Mutating a minibinder against a bacterial 4VR domain protein

The target is a bacterial 4-vinyl reductase (4VR) domain-containing protein.

Target sequence: MSPKNNIRILELNSSDNEYLHKDFHGALCYGIKYLDQTYGQDTTAEYLKQVGRETFSPIIAALKKEGLITLERHFKQIFELENGEAEFKCEDNCLVIKVSKCPAIAHLKSKGQLFTDRYCETTVNVNTAICHAAGYQCSCEYKPGEGKCVQKFWKKDDTK

Starting minibinder: MSKELEEFLKKLKEQIEEYEEAKEEAKREDDEEKVKELEKDIKMFEKMIELFIRIDERLRRER

Modelled complex:
């Protein structure tokens, strides 16, 4: 069941929007390619963590307050809105998301905008920034350019 | 700034203009929730551009 979702999908001539975030995939993909080539992969990771910290503060606050259910709800909503495919399991205080079809990679491929096979560094570094700010840990094992990954989230044992 | 980065930033700014137009339409329809959503999305695009420019400028200065 969808939560009360006031987000409206806009259709723009320059891209197919199902939620305004689709247009960001191409930009982020190009940005990762540019930073990798110009400054190296550590710089790319720093940039993506800054994006996570500076654009996702509501989710960070909700994660602190409500725990992993916040992340499960958040990602289920995105996958539904963007026609992705994933299995969600939350057991033993660990959320596991097995992604069989990443909607972002699918979108990038459909638009010819998969400028690098490292796009999923976005997931790696944005998730890290959100989780560390809220006292959580995470991991993401992805297959470059394939739109498949396994993401895991759990609370840091020594949270304050 | 490289020509490639300039073209990328130009495309992002053009996308922002499209969102600004959608926001003005939402205002004409008195759709306050849509206006708020578009303002958040515009700010996110602007922040992404700002972060890109900041890190690029810092690293050029440090070389």
């Amino acid at each position: 069941m969808s939560p009360k979702n006031n987000i409206r999908i806009l259709e723009l001539n320059s891209s197919d929007n199902e939620y305004l975030h689709k247009d960001f995939h191409g930009a982020l993909c190009y940005g990762i390619k540019y930073l990798d080539q110009t400054y190296g992969q550590d710089t790319t990771a720093e940039y993506l963590k800054q994006v996570g910290r500076e654009t996702f503060s509501p989710i960070i606050a909700a994660l602190k307050k409500e725990g992993l259910i916040t992340l499960e709800r958040h990602f289920k909503q995105i996958f539904e809105l963007e026609n992705g495919e994933a299995e969600f399991k939350c057991e033993d205080n660990c959320l596991v998301i097995k992604v069989s079809k990443c909607p972002a990679i699918a979108h990038l491929k459909s638009k010819g905008q998969l400028f690098t096979d490292r796009y999923c560094e976005t997931t790696v570094n944005v998730n890290t920034a959100i989780c560390h700010a809220a006292g959580y840990q995470c991991s993401c094992e992805y297959k470059p350019g394939e739109g498949k990954c396994v993401q895991k989230f759990w609370k840091k044992d020594d949270t304050k | 700034m490289s020509k490639e980065l300039e073209e990328f930033l130009k495309k992002l700014k053009e996308q922002i203009e499209e969102y600004e137009e959608a926001k003005e339409e939402a205002k004409r329809e008195d759709d306050e929730e849509k206006v708020k959503e578009l303002e958040k999305d515009i700010k996110m695009f602007e922040k992404m551009i700002e972060l890109f420019i900041r890190i690029d400028e810092r690293l050029r200065r440090e070389r």

All structures and binding effects described here are computed, and however plausible they seem, none has been measured.

What happens when the binder takes Gln15Lys and Lys36Arg together? The variant comes out ahead in the prediction and becomes the baseline. Gln15, on the binder's first helix, has no lasting contact with the target, whereas Lys15 lies against the target's Asp23 and forms a salt bridge with it. Position 36, on the second helix, stays out of contact. The new charge pair is the likelier cause, though the mutations arrive together and the binder also shifts.

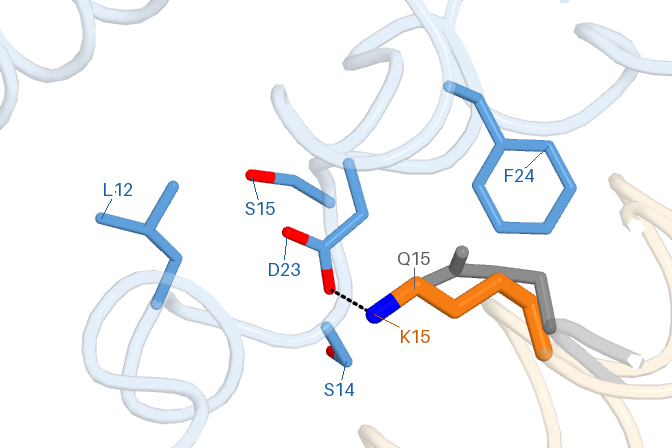
Gln15Lys with the target's Asp23 and Phe24, showing the old side chain in gray, the new one in orange and target residues in blue. The close-ups each come from a single predicted structure, whose polar contacts are dashed; the discussion ignores those that don't recur across predictions.

How does the binder fare with Leu5Ile and Arg63Trp? Predicted affinity decreases. In the baseline, Leu5 rests on the target's Tyr34, while the terminal Arg63 lies against the target's Tyr39 and hydrogen-bonds to the backbone of its Thr38. Either isoleucine's different branching or the loss of arginine's reach could matter, but the variant cannot be placed reliably on the target.

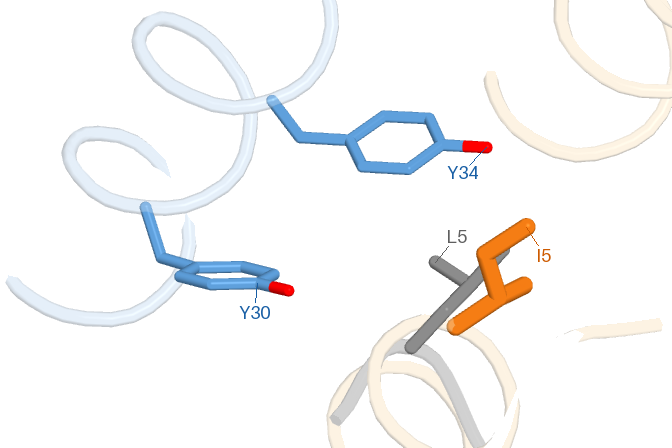
Leu5Ile, overlaid on the baseline pose, with the target's Tyr30 and Tyr34.

What about Glu4Trp with Phe45Leu? This pair falls far behind in the prediction. The binder's Glu4 only grazes the target's Tyr30, and its Phe45 sits against the target's Phe24. Tryptophan may be too bulky, or leucine a poor substitute for an aromatic ring; with the variant's position uncertain, neither can be singled out.

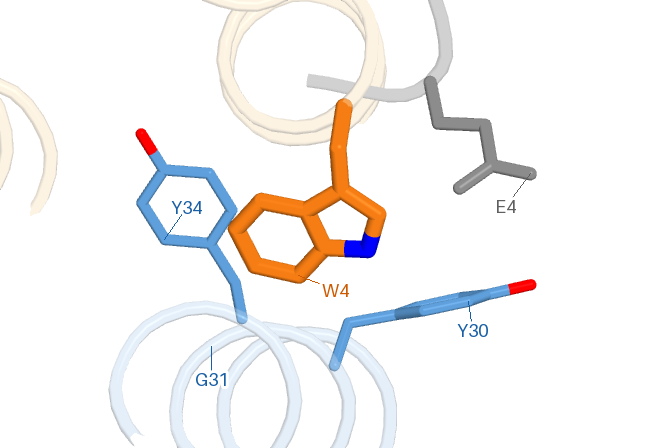
Glu4Trp with the target's Tyr30, Gly31 and Tyr34.

What does Arg58His do alone? The binder is predicted to bind more weakly, and its placement becomes doubtful. Arg58, late in the second helix, forms a salt bridge with the target's Glu46. Histidine is shorter and mostly uncharged at neutral pH, so it probably cannot maintain that pairing.

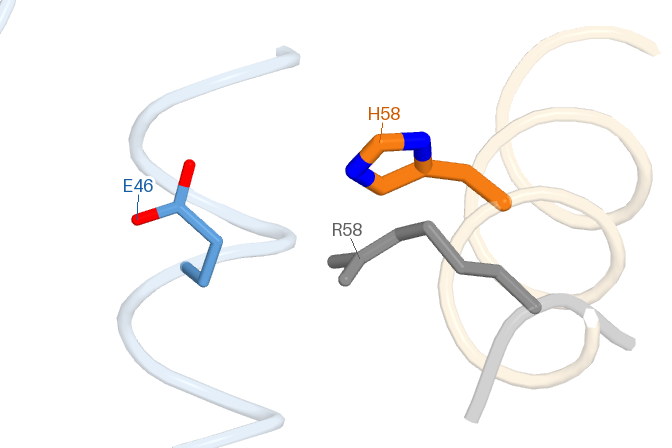
Arg58His with the target's Glu46.

Where do Met48Leu and Leu59Trp leave the design? They put it behind in the prediction, without a dependable binding geometry. The binder's Met48 nestles among the target's Leu20, Leu28 and Val51, and its Leu59 meets the target's Tyr39 and Thr43. Branched leucine may fit less readily than flexible methionine, or tryptophan may crowd the end of the helix.

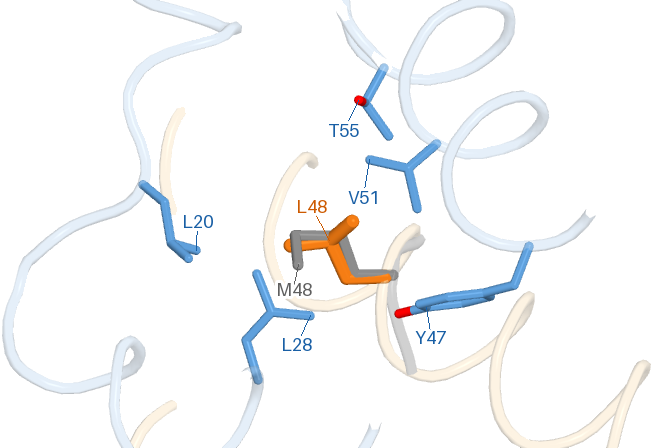
Met48Leu, overlaid on the baseline pose, with the target's Leu20, Leu28, Tyr47 and Val51.

And if Phe45Leu is paired with Arg63Gly? Predicted affinity drops, and the model cannot settle how the variant sits. The binder gives up both the ring that meets the target's Phe24 and the side chain that reaches its Thr38 and Tyr39. Both variants carrying Leu45 lose ground, which hints that the ring matters, but neither tests it alone.

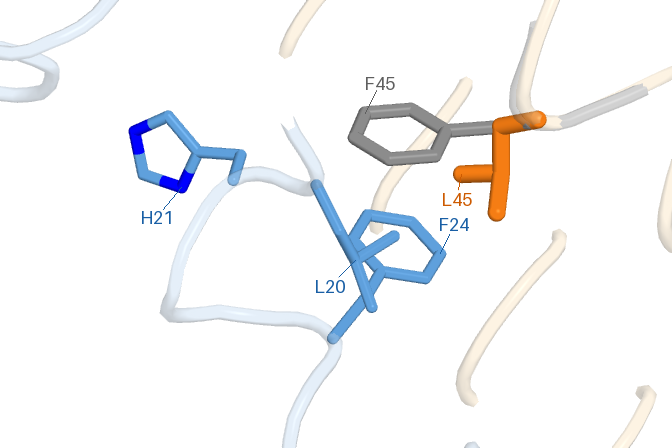
Phe45Leu, overlaid on the baseline pose, with the target's Leu20, His21 and Phe24.

How do Lys34Glu and Arg58His act together? The variant is predicted to bind much more weakly, with no trustworthy placement. It again lacks the arginine that pairs with the target's Glu46. The drop exceeds that of Arg58His alone, suggesting a further cost from the charge reversal, but the binder's Lys34 has no persistent target contact to explain it.

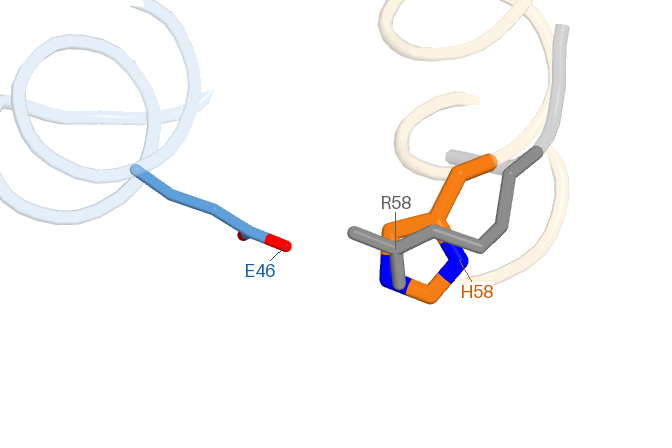
Arg58His, overlaid on the baseline pose, with the target's Glu46.

Does Leu51Met change anything? Predicted affinity decreases. Leu51, in the binder's second helix, lies against the target's Tyr47, Gln50, Val51 and Glu54. Methionine keeps the others but loses Tyr47, and the binder shifts. Leucine's compact, branched shape seems to fill this spot better.

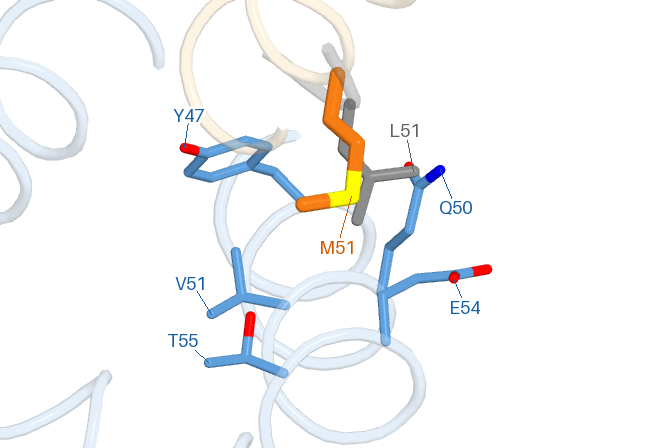
Leu51Met with the target's Tyr47, Gln50, Val51 and Glu54.

What follows from Glu37Gln with Arg58His? The variant comes out behind in the prediction. The binder's Glu37 sits close to the target's like-charged Asp16, and neutral glutamine removes that repulsion while merely brushing the target's Ser14. His58, however, loses the salt bridge to the target's Glu46 and finds no other partner. Any relief at position 37 is apparently too small to compensate.

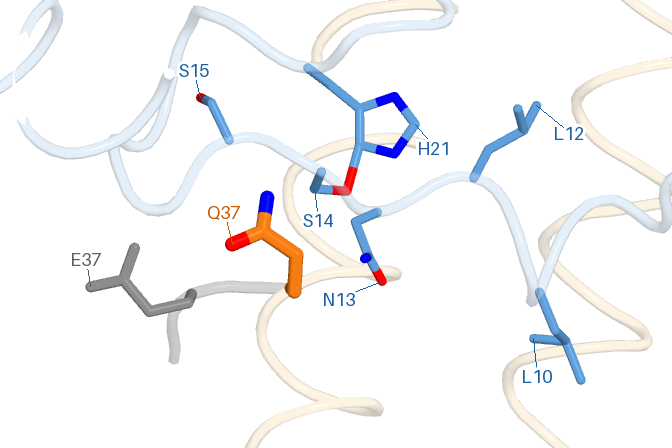
Glu37Gln with the target's Leu12, Asn13, Ser14 and Ser15.

What is the effect of Glu39Tyr? The variant is predicted to bind more tightly and becomes the baseline. Neither side chain at this second-helix position holds a contact with the target. The binder shifts and its Met44 leaves the target's Glu18, but the contacts do not explain the gain.

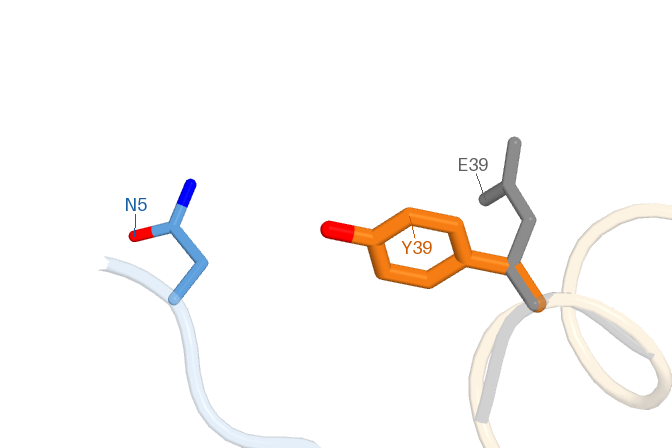
Glu39Tyr, with the old binder overlaid on the new pose, and the target's Asn5.

How does Leu59Val compare? Predicted affinity is about unchanged, so the baseline stands. The smaller valine still meets the target's Tyr39 but no longer reaches its Thr43. Meanwhile the binder moves, and its Ser2 gains a hydrogen bond to the target's Tyr34. This end of the interface seems to tolerate a shorter hydrophobic side chain.

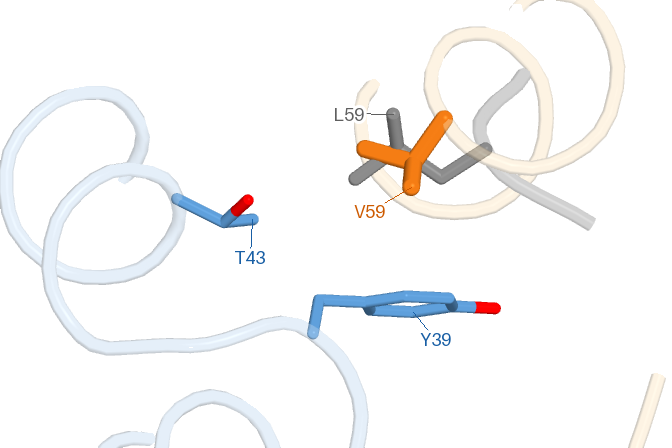
Leu59Val with the target's Tyr39 and Thr43.

What comes of Glu37Arg with Lys47Leu? The variant is roughly level in the prediction and is not carried forward. Binder position 37 has no regular target contact before or after. Leu47 lies against the target's Glu54 and Thr55 as lysine does, but cannot form the salt bridge to Glu54. That bridge may be dispensable, unless Arg37 masks its loss.

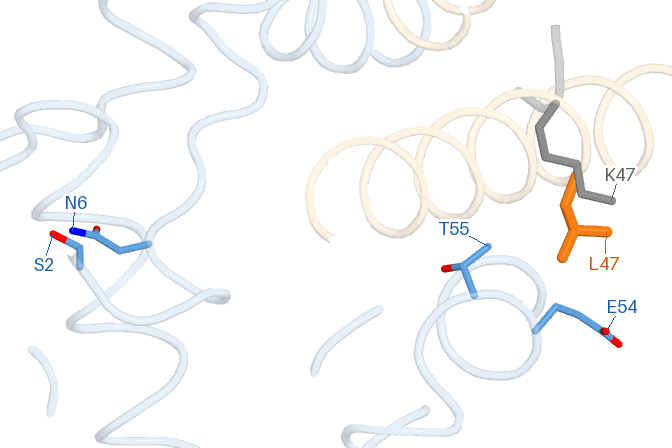
Lys47Leu with the target's Glu54 and Thr55.

And Glu37Arg with Glu4Leu? Predicted affinity increases greatly, and both mutations enter the baseline. Where the binder's Glu4 hardly reaches the target's Tyr30, Leu4 settles against Tyr30, Lys33 and Tyr34. The binder shifts, bringing its Ser2, Glu7 and Lys11 onto the same target helix. Arg37 still has no lasting partner, so leucine's hydrophobic fit against the tyrosine rings is the likelier source, although it is never tested alone.

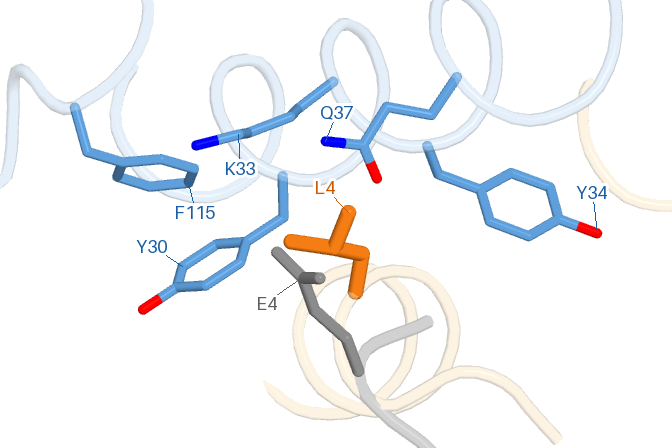
Glu4Leu, with the old binder overlaid on the new pose, and the target's Tyr30, Lys33 and Tyr34.

What does Glu7Leu do one helical turn along? It leaves the prediction about level, and the baseline keeps Glu7. Both side chains rest on the target's Tyr30. Glutamate's hydrocarbon portion may already supply what this contact needs.

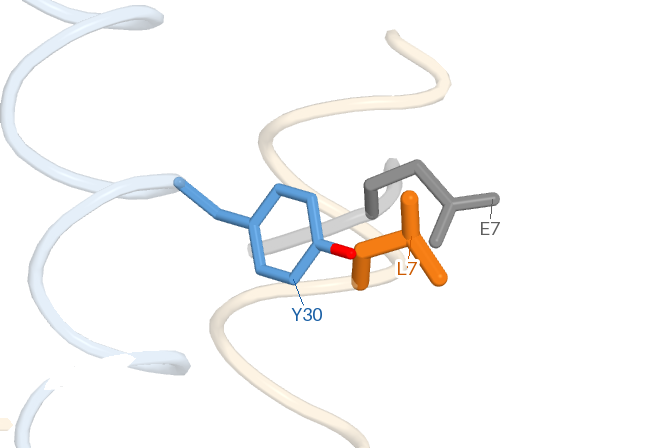
Glu7Leu with the target's Tyr30.

How does the binder respond to Lys11Glu? It is predicted to bind far more weakly. Lys11, on the first helix, lies along the target's Ala27 and Tyr30. Glu11 instead meets the target's Arg8 and Leu10 and hydrogen-bonds to the backbone of its Ile9 and Leu10. In the shifted complex, the binder's Leu12 leaves Ala27 and its Leu4 leaves Lys33. The new bonds apparently cannot make up for the looser hold on the target's helix.

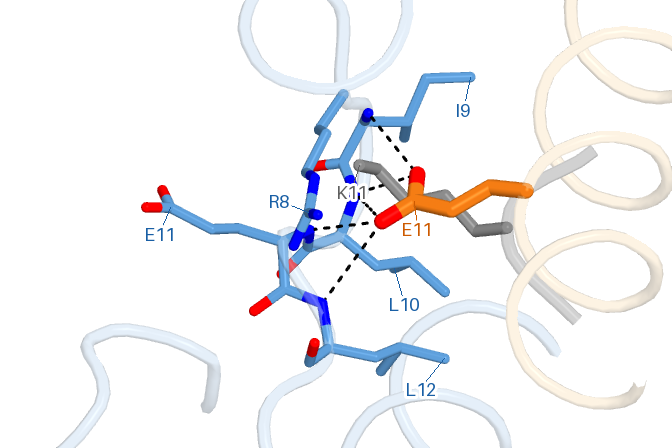
Lys11Glu, with the old binder overlaid on the new pose, and the target's Arg8, Ile9 and Leu10.

Does Ile55Leu matter? Predicted affinity barely moves, and Ile55 stays. Leucine keeps the second helix against the target's Thr43 and Tyr47, though it loses touch with Glu46. Either branching pattern seems acceptable here.

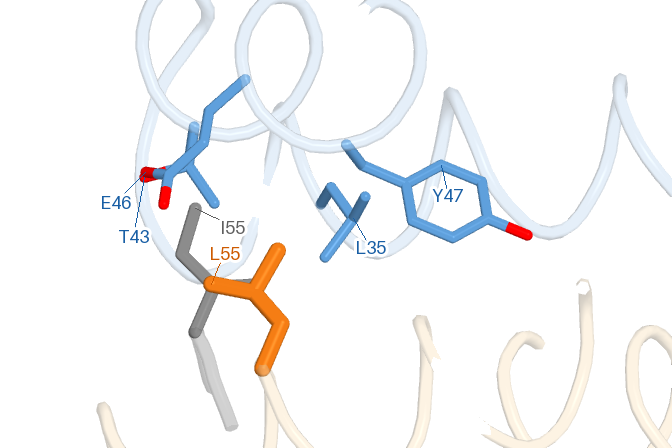
Ile55Leu with the target's Thr43, Glu46 and Tyr47.

What if Lys11Glu comes with Glu33Arg? The variant comes out far behind in the prediction. Glu11 again trades the target's Ala27 and Tyr30 for the stretch from Arg8 to Leu10, and the binder's Leu4 loses the target's Lys33 and Tyr34. Binder position 33 stays out of contact. Since Lys11Glu alone causes a large drop, it probably accounts for this one.

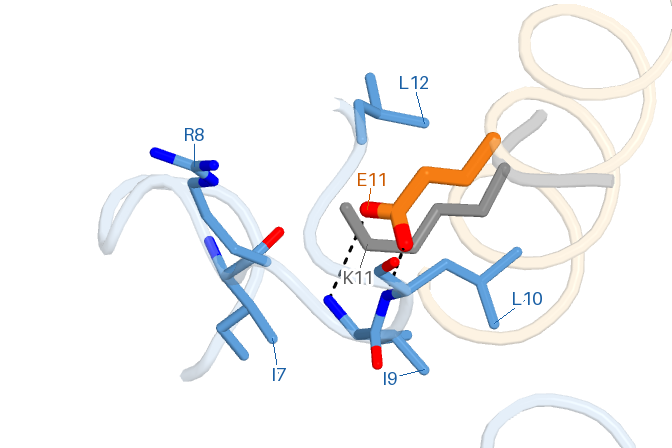
Lys11Glu, with the old binder overlaid on the new pose, and the target's Arg8, Ile9 and Leu10.

How do Tyr19Trp and Arg36Asp fare? Predicted affinity decreases sharply. The binder's Tyr19 hydrogen-bonds to the target's His21 and Asp23. Tryptophan, lacking the hydroxyl, lies against the target's Leu20, Asp23 and Phe24 without those bonds. Their loss is a plausible cause, but the charge reversal at binder position 36 may contribute even without a direct contact.

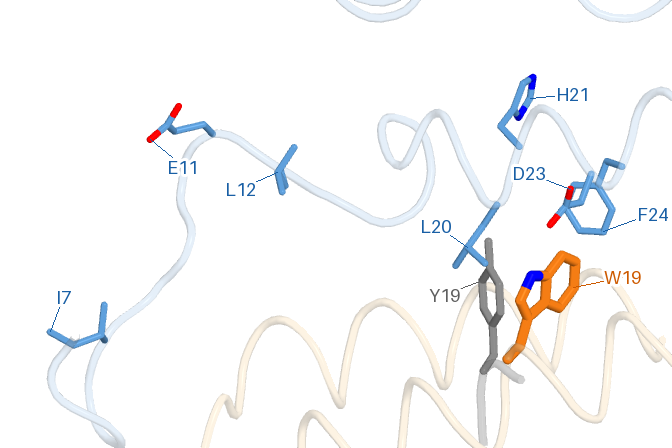
Tyr19Trp with the target's Leu20, His21, Asp23 and Phe24.

The best design overall carries Glu4Leu, Gln15Lys, Lys36Arg, Glu37Arg and Glu39Tyr. It is predicted to bind far more tightly than the start, with a confidently modelled interface.

Final sequence: MSKLLEEFLKKLKEKIEEYEEAKEEAKREDDEEKVRRLYKDIKMFEKMIELFIRIDERLRRER

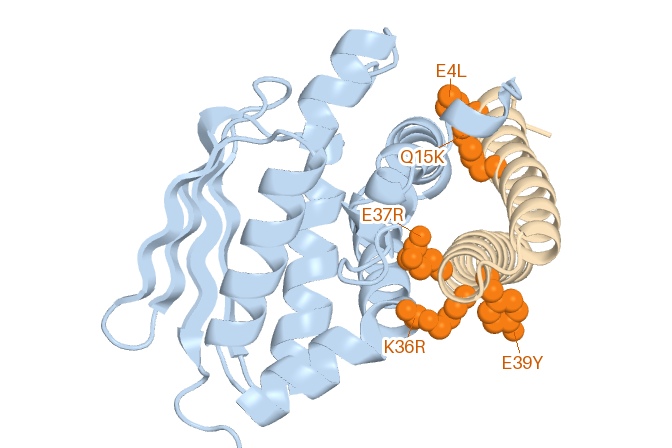
The final complex, with the target in pale blue, the binder in pale orange and the side chains that differ from the start as orange spheres.

So what does this target want from a binder? The predictions favor hydrophobic side chains spread along its helices. On the binder's first helix, Leu4, Leu5, Phe8 and Leu12 cover the target face running from Ala27 to Tyr34, helped by the long side chain of Lys11. On the second, Met44, Phe45, Met48, Leu51, Phe52 and Ile55 cover the surface around the target's Phe24, Leu28, Tyr47 and Val51. Several of these, including Phe8 and Phe52, are never mutated, so their role is inferred from contacts alone.

Around that core, the predictions favor Lys15 and Tyr19 facing the target's Asp23, and Arg58 facing its Glu46. The binder's Asp56, also untested, hydrogen-bonds to the target's Tyr34 and Tyr39. Leucine at binder position 7 or 55 and valine at 59 are tolerated without predicted gain.

The clearest things to avoid are Glu11, His58 and Met51. Every variant that adds a tryptophan or an acidic residue also falls behind in the prediction, though most of those carry a second mutation that may share the blame.